# Tuning a nanobody against a Marinomonas DUF2383 protein

The target was a DUF2383 domain-containing protein from Marinomonas, possibly a single domain of it.

Target sequence: MTQSKATMPTYSEADARLMLDIFSISFDSSVANATLYARSTNTLEQHVFQRVATQYRALSDSLLSRLMSLPKDSGTMNVEAGYIAKAYLMALKSSNKHAPSRVMSVNRQSLKRIRKMLRRITDRAFVGWLSQYLAWIQLTLDHVQYQRNAMALEQLSSMG

Starting nanobody: DVQLVESGGGLVQAGGSLGLSCAASGTISSIAVVGWYRQAPGKQREMVATSLTERYTKYADSAKGRFTISRDNAKNTVYLQMNSLKPEDTAVYYCNYRSLVKKKGGTEYWGQGTQVTVSS

Here is the predicted structure of the unmutated complex.
Amino acid sequence: MTQSKATMPTYSEADARLMLDIFSISFDSSVANATLYARSTNTLEQHVFQRVATQYRALSDSLLSRLMSLPKDSGTMNVEAGYIAKAYLMALKSSNKHAPSRVMSVNRQSLKRIRKMLRRITDRAFVGWLSQYLAWIQLTLDHVQYQRNAMALEQLSSMG
Amino acid sequence: DVQLVESGGGLVQAGGSLGLSCAASGTISSIAVVGWYRQAPGKQREMVATSLTERYTKYADSAKGRFTISRDNAKNTVYLQMNSLKPEDTAVYYCNYRSLVKKKGGTEYWGQGTQVTVSS
């Protein structure tokens, strides 16, 4: 731990509540993508969901470390499921054929919600810091969607 | 101003249990990191368990599975239930409150500590 109160950030109450909500969404997203990774038998799917799980986990770990003023590796975290967890659970109950696309849809919904909350945060250093994580995740989600669209178009062409 | 009062320390045999509590006088923000730290003689103070709201907790690896932090926001009290105690858990245990929300009276408070001694 650092030595001084002067190194511990404080926020407005509105900002703090938004930051907690962003953490909750990030953590639930990491867990859901890791769950799909663990049960998938398709190599391409495994790589996608492992990457997305890693990205959301890096975000949630960094947020918790910042909010609790603790090193990232200072122990084991327990987190109760948040409100987005229900959407992920419903997607994960889908068949193995449909679950990947439905989890990706919830991933995009999660990122959209986080961006909406970030626009309301007034602490400018936090906004700048978090925006880099969000851009990193968005690029991954956009690339996966492009690949899925391209494969679907190829399948339609081969039928004709 | 906020004052923290720990209680529940004492002498216990290895394998035994103790419950610590830390009551806060005054108003504490519900958006606060609360925690238990310990310091054995000749060692640095170390985190044992922390909580940000009742939904987010973190435990040192040495405490996981044996210790449980909980909080009662209505009573402004935080608890540490310690089970399966070992001699290496012997230390002075301190509670800590740190508000995430800026407050005019200060944002971080420590208790004076309570001694826990685990005999073999």
């Amino acid at each position: 731990m650092t030595q001084s109160k002067a190194t511990m950030p404080t926020y407005s109450e509105a900002d703090a509540r938004l930051m907690l909500d962003i953490f909750s969404i990030s953590f639930d997203s990491s867990v859901a993508n890791a769950t799909l990774y663990a049960r998938s038998t398709n190599t391409l799917e495994q790589h996608v969901f492992q990457r997305v799980a890693t990205q959301y986990r890096a975000l949630s770990d960094s947020l918790l470390s910042r909010l609790m003023s603790l090193p990232k590796d200072s122990g084991t975290m327990n987190v109760e499921a948040g409100y987005i967890a229900k959407a992920y659970l419903m997607a994960l109950k889908s068949s193995n054929k449909h679950a990947p696309s439905r989890v990706m849809s919830v991933n995009r919904q999660s990122l959209k919600r986080i961006r909406k909350m970030l626009r309301r945060i007034t602490d400018r250093a936090f906004v700048g810091w978090l925006s880099q994580y969000l851009a990193w995740i968005q690029l991954t989600l956009d690339h996966v969607q492009y690949q899925r669209n391209a494969m679907a178009l190829e399948q339609l062409s081969s039928m004709g | 101003d906020v004052q923290l009062v720990e209680s529940g320390g004492g002498l216990v045999q290895a394998g035994g249990s103790l419950g610590l509590s830390c009551a806060a006088s005054g108003t504490i923000s519900s958006i606060a990191v609360v925690g238990w730290y310990r310091q054995a003689p000749g060692k640095q103070r170390e985190m044992v368990a922390t909580s940000l709201t009742e939904r987010y907790t973190k435990y040192a690896d040495s405490a996981k599975g044996r210790f449980t932090i909980s909080r009662d926001n209505a009573k402004n009290t935080v608890y540490l239930q310690m089970n399966s105690l070992k001699p290496e858990d012997t230390a002075v245990y301190y509670c800590n409150y740190r508000s995430l929300v800026k407050k005019k009276g200060g944002t971080e408070y420590w208790g004076q500590g309570t001694q826990v001694t685990v005999s073999s």

Numbering runs sequentially along each chain, without an antibody scheme. The site combined a helical face, including target Leu20, Leu67 and Met68, with a stretch around target Asn78 that paired backbone to backbone with the nanobody's CDR2. CDR3 lay along the target's N-terminal loop.

All structures and binding effects here were computed, and none was tested experimentally. Each round changed the baseline, the best nanobody up to that point.

## Round 1

Our calculations indicated that Arg55 to Ser, Arg98 to Lys and Ser99 to Asp together strongly disfavored complex formation. In CDR2, Arg55 had hydrogen-bonded to target Ser24 and the Glu80 backbone. In CDR3, Arg98 had bonded to target Leu67, Met68 and Ser69, while Ser99 only grazed Thr10. The variant could not be placed reliably, and no single change could be blamed.

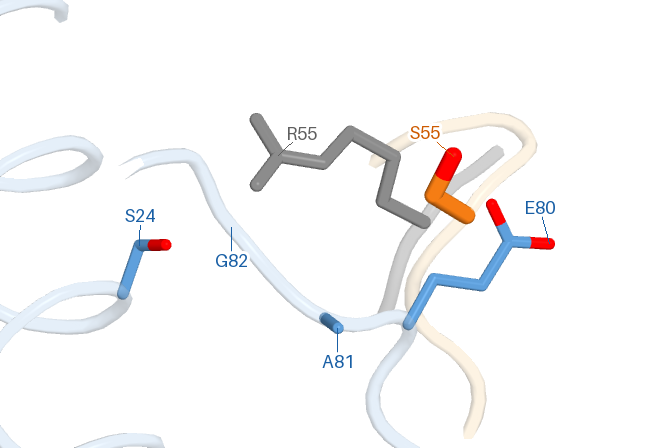
Arg55 to Ser near target Ser24 and Glu80, overlaid on the earlier pose, with the old side chain gray, the new one orange and target residues blue. Throughout, dashed lines are the polar contacts of just the one model drawn; the text goes by what most predictions agree on, which may be fewer bonds.

## Round 2

When introduced together, Leu52 to Gln, Arg55 to Leu and Ser99 to Gln were predicted to impair binding severely. CDR2's Leu52 had nestled against target Leu20, Leu67 and Met68, an unwelcoming place for a polar amide. Leucine also could not supply Arg55's side-chain hydrogen bond. Either might have mattered, but no dependable pose emerged.

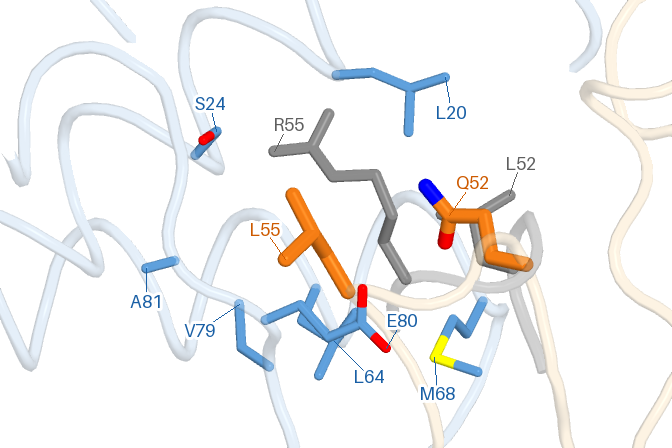
Leu52 to Gln and Arg55 to Leu near target Leu20, Ser24 and Met68, overlaid on the earlier pose.

## Round 3

Introducing Leu52 to Ile brought a decline in predicted binding and left the pose uncertain. Isoleucine is just as hydrophobic but branches nearer the backbone, which suggested that the patch around target Leu20 and Met68 was sensitive to shape.

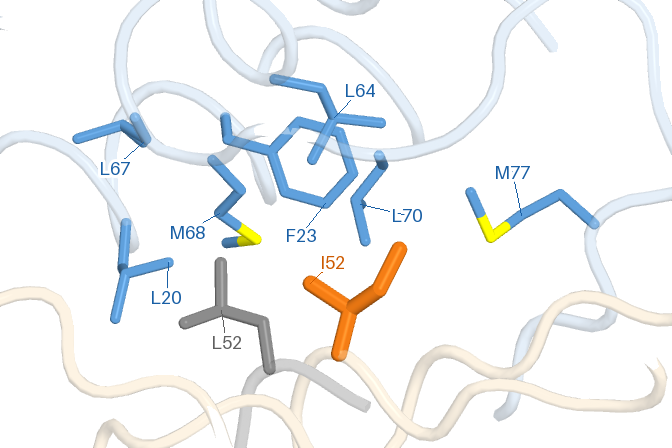
Leu52 to Ile among target Leu20, Leu67 and Met68.

## Round 4

Introduced into the baseline, Leu52 to Trp produced a loss in modeled binding, again without a trustworthy pose. The rigid indole was perhaps too bulky for the space leucine had filled.

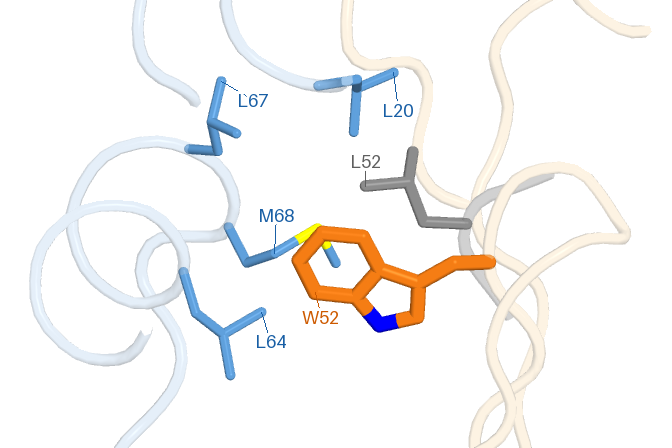
Leu52 to Trp beside target Leu20, Leu64 and Met68.

## Round 5

Carrying Thr107 to Asn, the nanobody was predicted to bind better than the baseline, and the change was kept. Both side chains rested on target Thr10 from CDR3, so the contacts did not explain the gain.

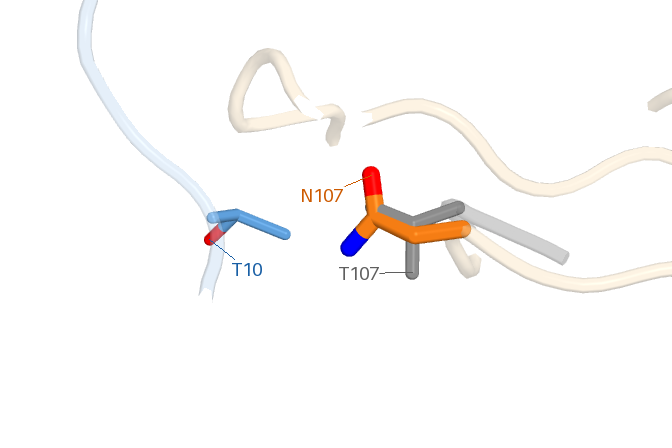
Thr107 to Asn next to target Thr10.

## Round 6

Our calculations indicated that Ile31 to Leu with Tyr59 to Thr favored complex formation, and both were carried forward. In CDR1, Ile31 had lain against target Ala16 and Arg17 in the baseline, and leucine also reached Glu13. Thr59 preserved tyrosine's backbone bond to target Thr76, while nanobody Lys58 gained contact with Met68. Closer packing may have helped, though neither change was tested alone.

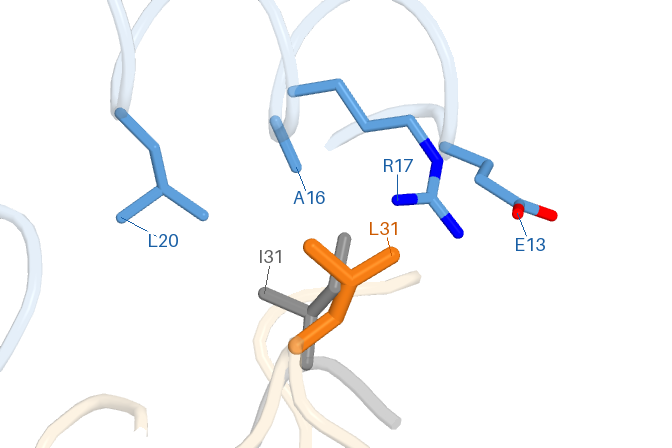
Ile31 to Leu against target Glu13, Ala16 and Arg17.

## Round 7

When introduced into this nanobody, Thr57 to Ser improved predicted binding and joined the baseline. The backbone hydrogen bond from this CDR2 position to target Asn78 persisted, and the contacts gave no clear reason why shedding a methyl group helped.

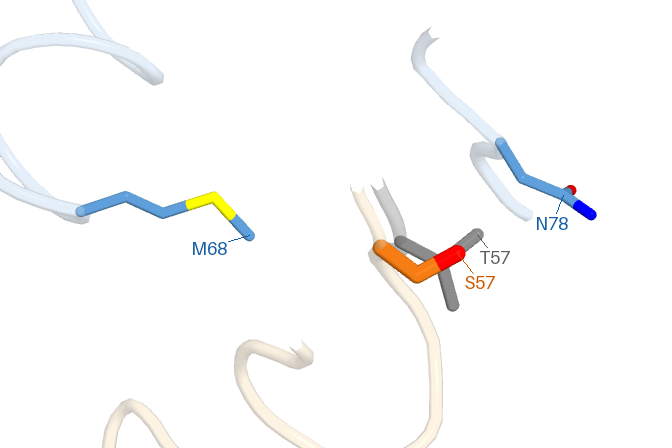
Thr57 to Ser near target Met68 and Asn78.

## Round 8

Introducing Val33 to Leu brought a steep decline in predicted binding. Both residues met target Met68 from CDR1, but nanobody Thr53 lost touch with target Leu20. The longer side chain may have disturbed the packing in these surroundings.

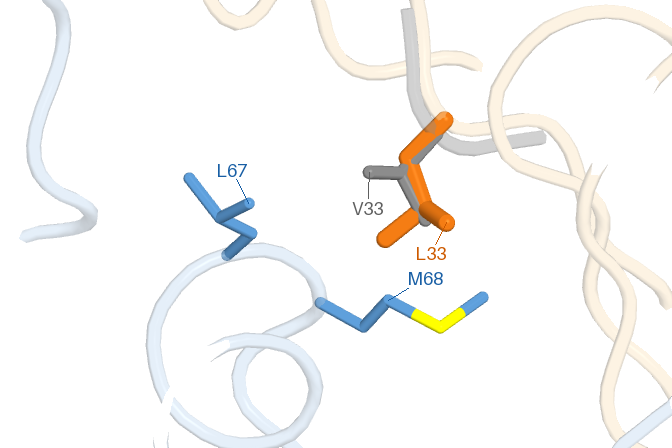
Val33 to Leu beside target Leu67 and Met68.

## Round 9

Introduced into the baseline, Arg55 to Ser and Thr59 to Tyr produced a large loss in modeled binding, with no reliable pose. Arg55 had rested on target Glu80 and bonded to the backbone there and at Ala81. Since Tyr59 had paired with target Thr76 in earlier designs, shortening Arg55 was the likelier cause, though it was not isolated.

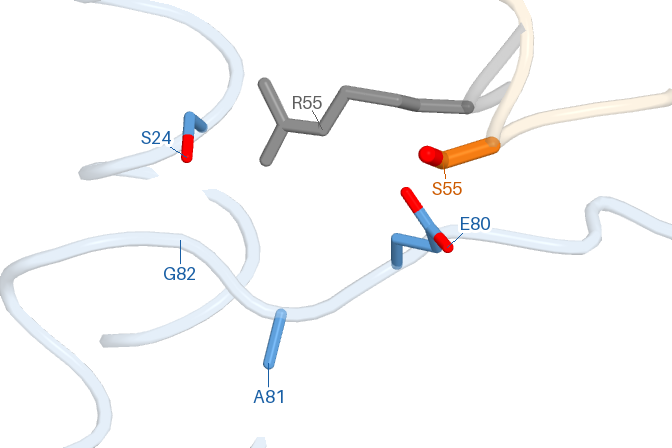
Arg55 to Ser near target Glu80 and Ala81, overlaid on the earlier pose.

## Round 10

Carrying Val101 to Arg, the nanobody was predicted to bind far worse than the baseline. CDR3's valine had sat against target Glu13, a seemingly attractive partner for arginine, yet the complex could no longer be modeled with confidence. The spot may have needed compactness more than complementary charge.

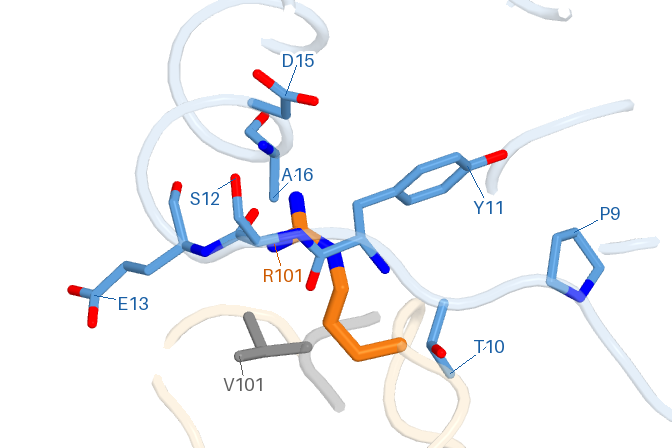
Val101 to Arg near target Tyr11 and Glu13, overlaid on the earlier pose.

## Round 11

Our calculations indicated that Ser57 to Arg disfavored complex formation. Arginine kept the backbone bond to target Asn78 and added a salt bridge to Glu80, but nanobody Arg98 lost its hydrogen bond to target Ser69. The new ion pair evidently did not make up for the disturbance.

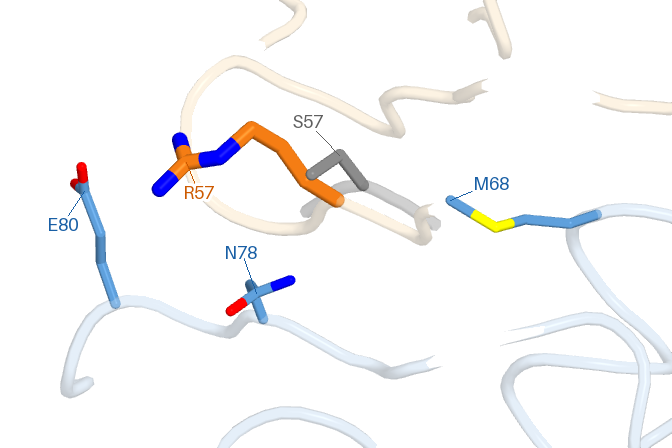
Ser57 to Arg near target Asn78 and Glu80.

## Round 12

When introduced together, Val33 to Leu, Lys58 to Val and Tyr109 to Phe improved predicted binding, and all three were kept. Leu33 still met target Met68, and CDR3 position 109 had no lasting contact before or after. Val58 retained lysine's packing against target Leu64 and Met68 but gave up Met77 and the hydrogen bonds to Pro71, Lys72 and Ser74.

The interface rearranged. Nanobody Thr50 moved from target Leu70 to Met68, Leu52 exchanged Leu67 for Phe23, Met47 left Ser74, and Arg55 formed a salt bridge with Asp28. The backbone pairing also slid, placing Ser57 opposite target Glu80 and Thr59 opposite Asn78. Leu33 had been costly alone, so its effect apparently depended on its companions.

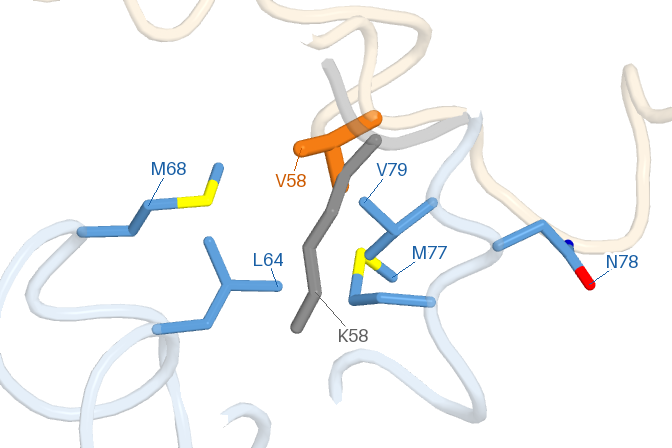
Lys58 to Val near target Leu64 and Met68, with the old nanobody overlaid on the new pose.

## Round 13

Introducing Val58 to Met brought a sharp decline in predicted binding. Methionine kept target Leu64 and Met68 and extended to Gly75 and Met77, while nanobody Asp61 and Lys102 gained contacts with target Thr76 and Thr10. These additions did not explain the loss, though compact valine may have suited the paired strand better.

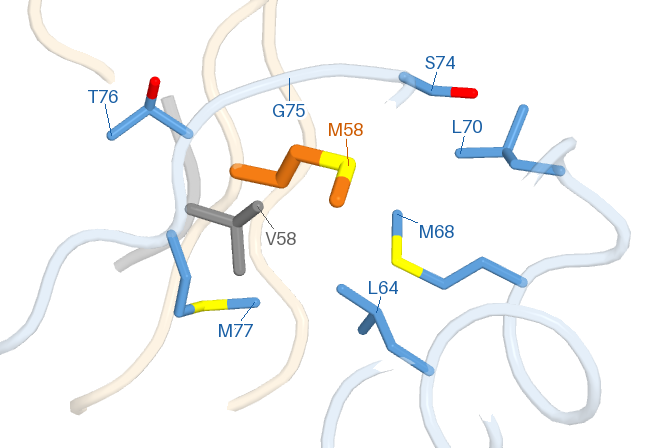
Val58 to Met among target Leu64, Met68, Gly75 and Met77.

## Round 14

Introduced into the baseline, Arg98 to Lys produced essentially no net change in modeled binding and was not adopted. Lysine still lay against target Met8 but lacked arginine's hydrogen bond to the Met68 backbone, suggesting that bond was dispensable here. Nanobody Leu52 picked up contact with Met68 as Val58 lost it.

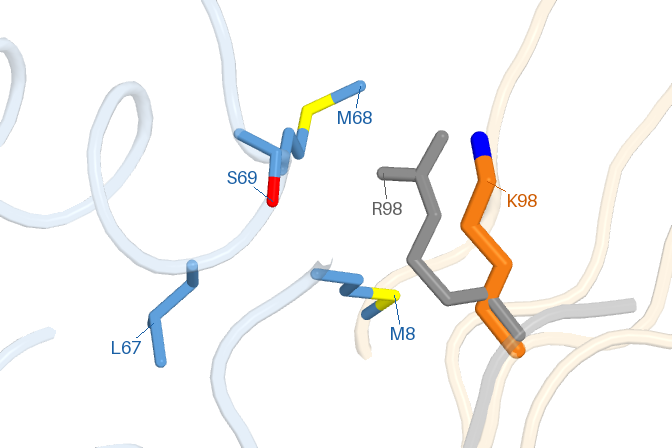
Arg98 to Lys near target Met8 and Met68.

## Round 15

Carrying Ser57 to Asp, the nanobody was predicted to bind worse than the baseline. The pose shifted, returning this position's backbone bond from target Glu80 to Asn78. Nanobody Arg55 traded target Asp28 and Gly82 for Glu80, and Leu52 lost Phe23. Repulsion between the aspartate and Glu80 plausibly drove the slip.

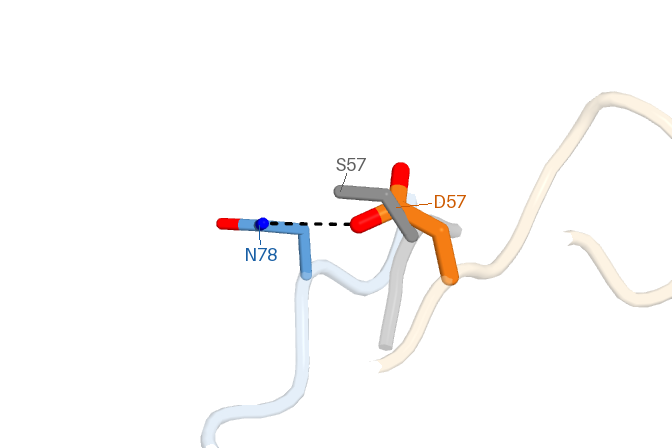
Ser57 to Asp beside target Asn78, with the old nanobody overlaid on the new pose.

## Round 16

Our calculations indicated that Arg55 to Lys with Tyr56 to Arg disfavored complex formation. Lys55 still touched target Tyr83 but lost the bonds to Asp28, Gly82 and Tyr83. Arg56 took over the Asp28 salt bridge and bonded to target Ser24 and Tyr83, but lacked tyrosine's packing against Phe23, Phe27 and Ala81. Nanobody Thr59 also lost a bond to target Asn78. Polar contacts seemingly could not replace the aromatic packing, though the changes were not separated.

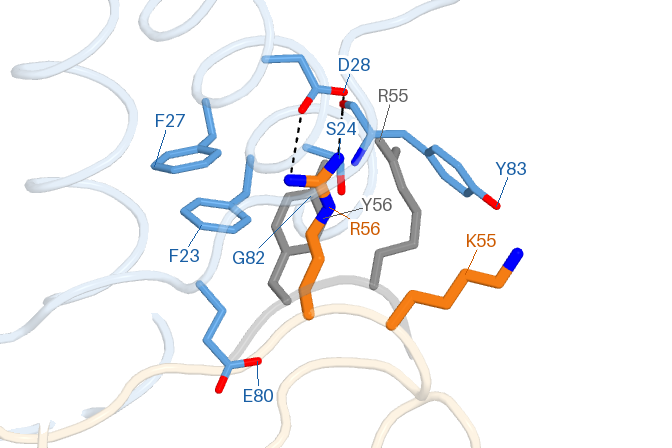
Arg55 to Lys and Tyr56 to Arg near target Phe23, Phe27, Asp28 and Tyr83.

## Round 17

When introduced together, Leu31 to Tyr and Tyr56 to Glu were predicted to impair binding severely. The nanobody adopted a different pose, with Tyr31 meeting target Arg57 and Asp61 instead of Glu13, Ala16 and Arg17. Glu56 touched target Phe27 and Val31 but lost tyrosine's hydrogen bonds to Ser24 and Asp28. Bulk at position 31 or an acid near Asp28 could each have been responsible.

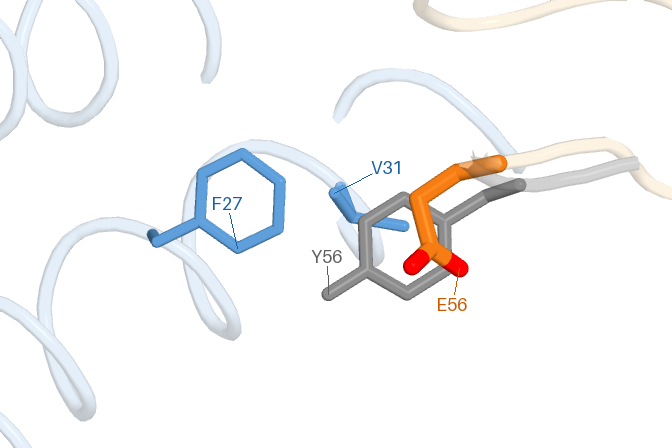
Tyr56 to Glu near target Phe27 and Val31, with the old nanobody overlaid on the new pose.

## The final design and what this target wants

The round 12 design was the best overall, with a confidently modeled interface and far better predicted binding than the start. It carried Ile31 to Leu, Val33 to Leu, Thr57 to Ser, Lys58 to Val, Tyr59 to Thr, Thr107 to Asn and Tyr109 to Phe.

Final nanobody: DVQLVESGGGLVQAGGSLGLSCAASGTISSLALVGWYRQAPGKQREMVATSLTERYSVTADSAKGRFTISRDNAKNTVYLQMNSLKPEDTAVYYCNYRSLVKKKGGNEFWGQGTQVTVSS

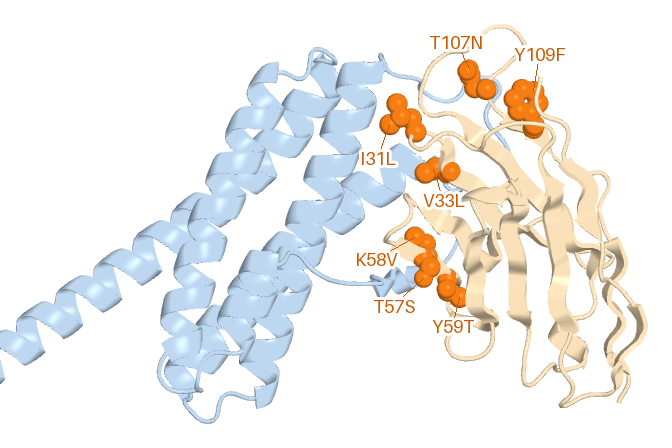
The final complex, with the target pale blue, the nanobody pale orange and side chains that differ from the start as orange spheres.

The predictions favored an interface carried largely by CDR2. Leucine at 52 and valine at 58 covered the hydrophobic face formed by target Phe23, Leu64 and Met68. Arginine at 55 paired with target Asp28, and tyrosine at 56 combined aromatic packing on Phe23 and Phe27 with hydrogen bonds to Ser24 and Asp28. Every variant replacing Arg55 or Tyr56 fared worse, though always alongside other changes. A small, neutral residue suited position 57, whose backbone joined that of Thr59 in pairing with the target strand.

Outside CDR2, the models favored leucine at 31 against the target helix, compact valine at 101 beside Glu13, and asparagine at 107 against Thr10. Nanobody Leu100 held the Tyr11 backbone throughout the comparison of start and finish, and position 98 accepted arginine or lysine in the final setting.

The predictions argued against isoleucine or tryptophan at 52, either charge at 57, methionine at 58, arginine at 101, and leucine at 33 without its accompanying changes. Well-fitted side chains and preserved backbone pairing appeared to matter more than extra contacts or charges.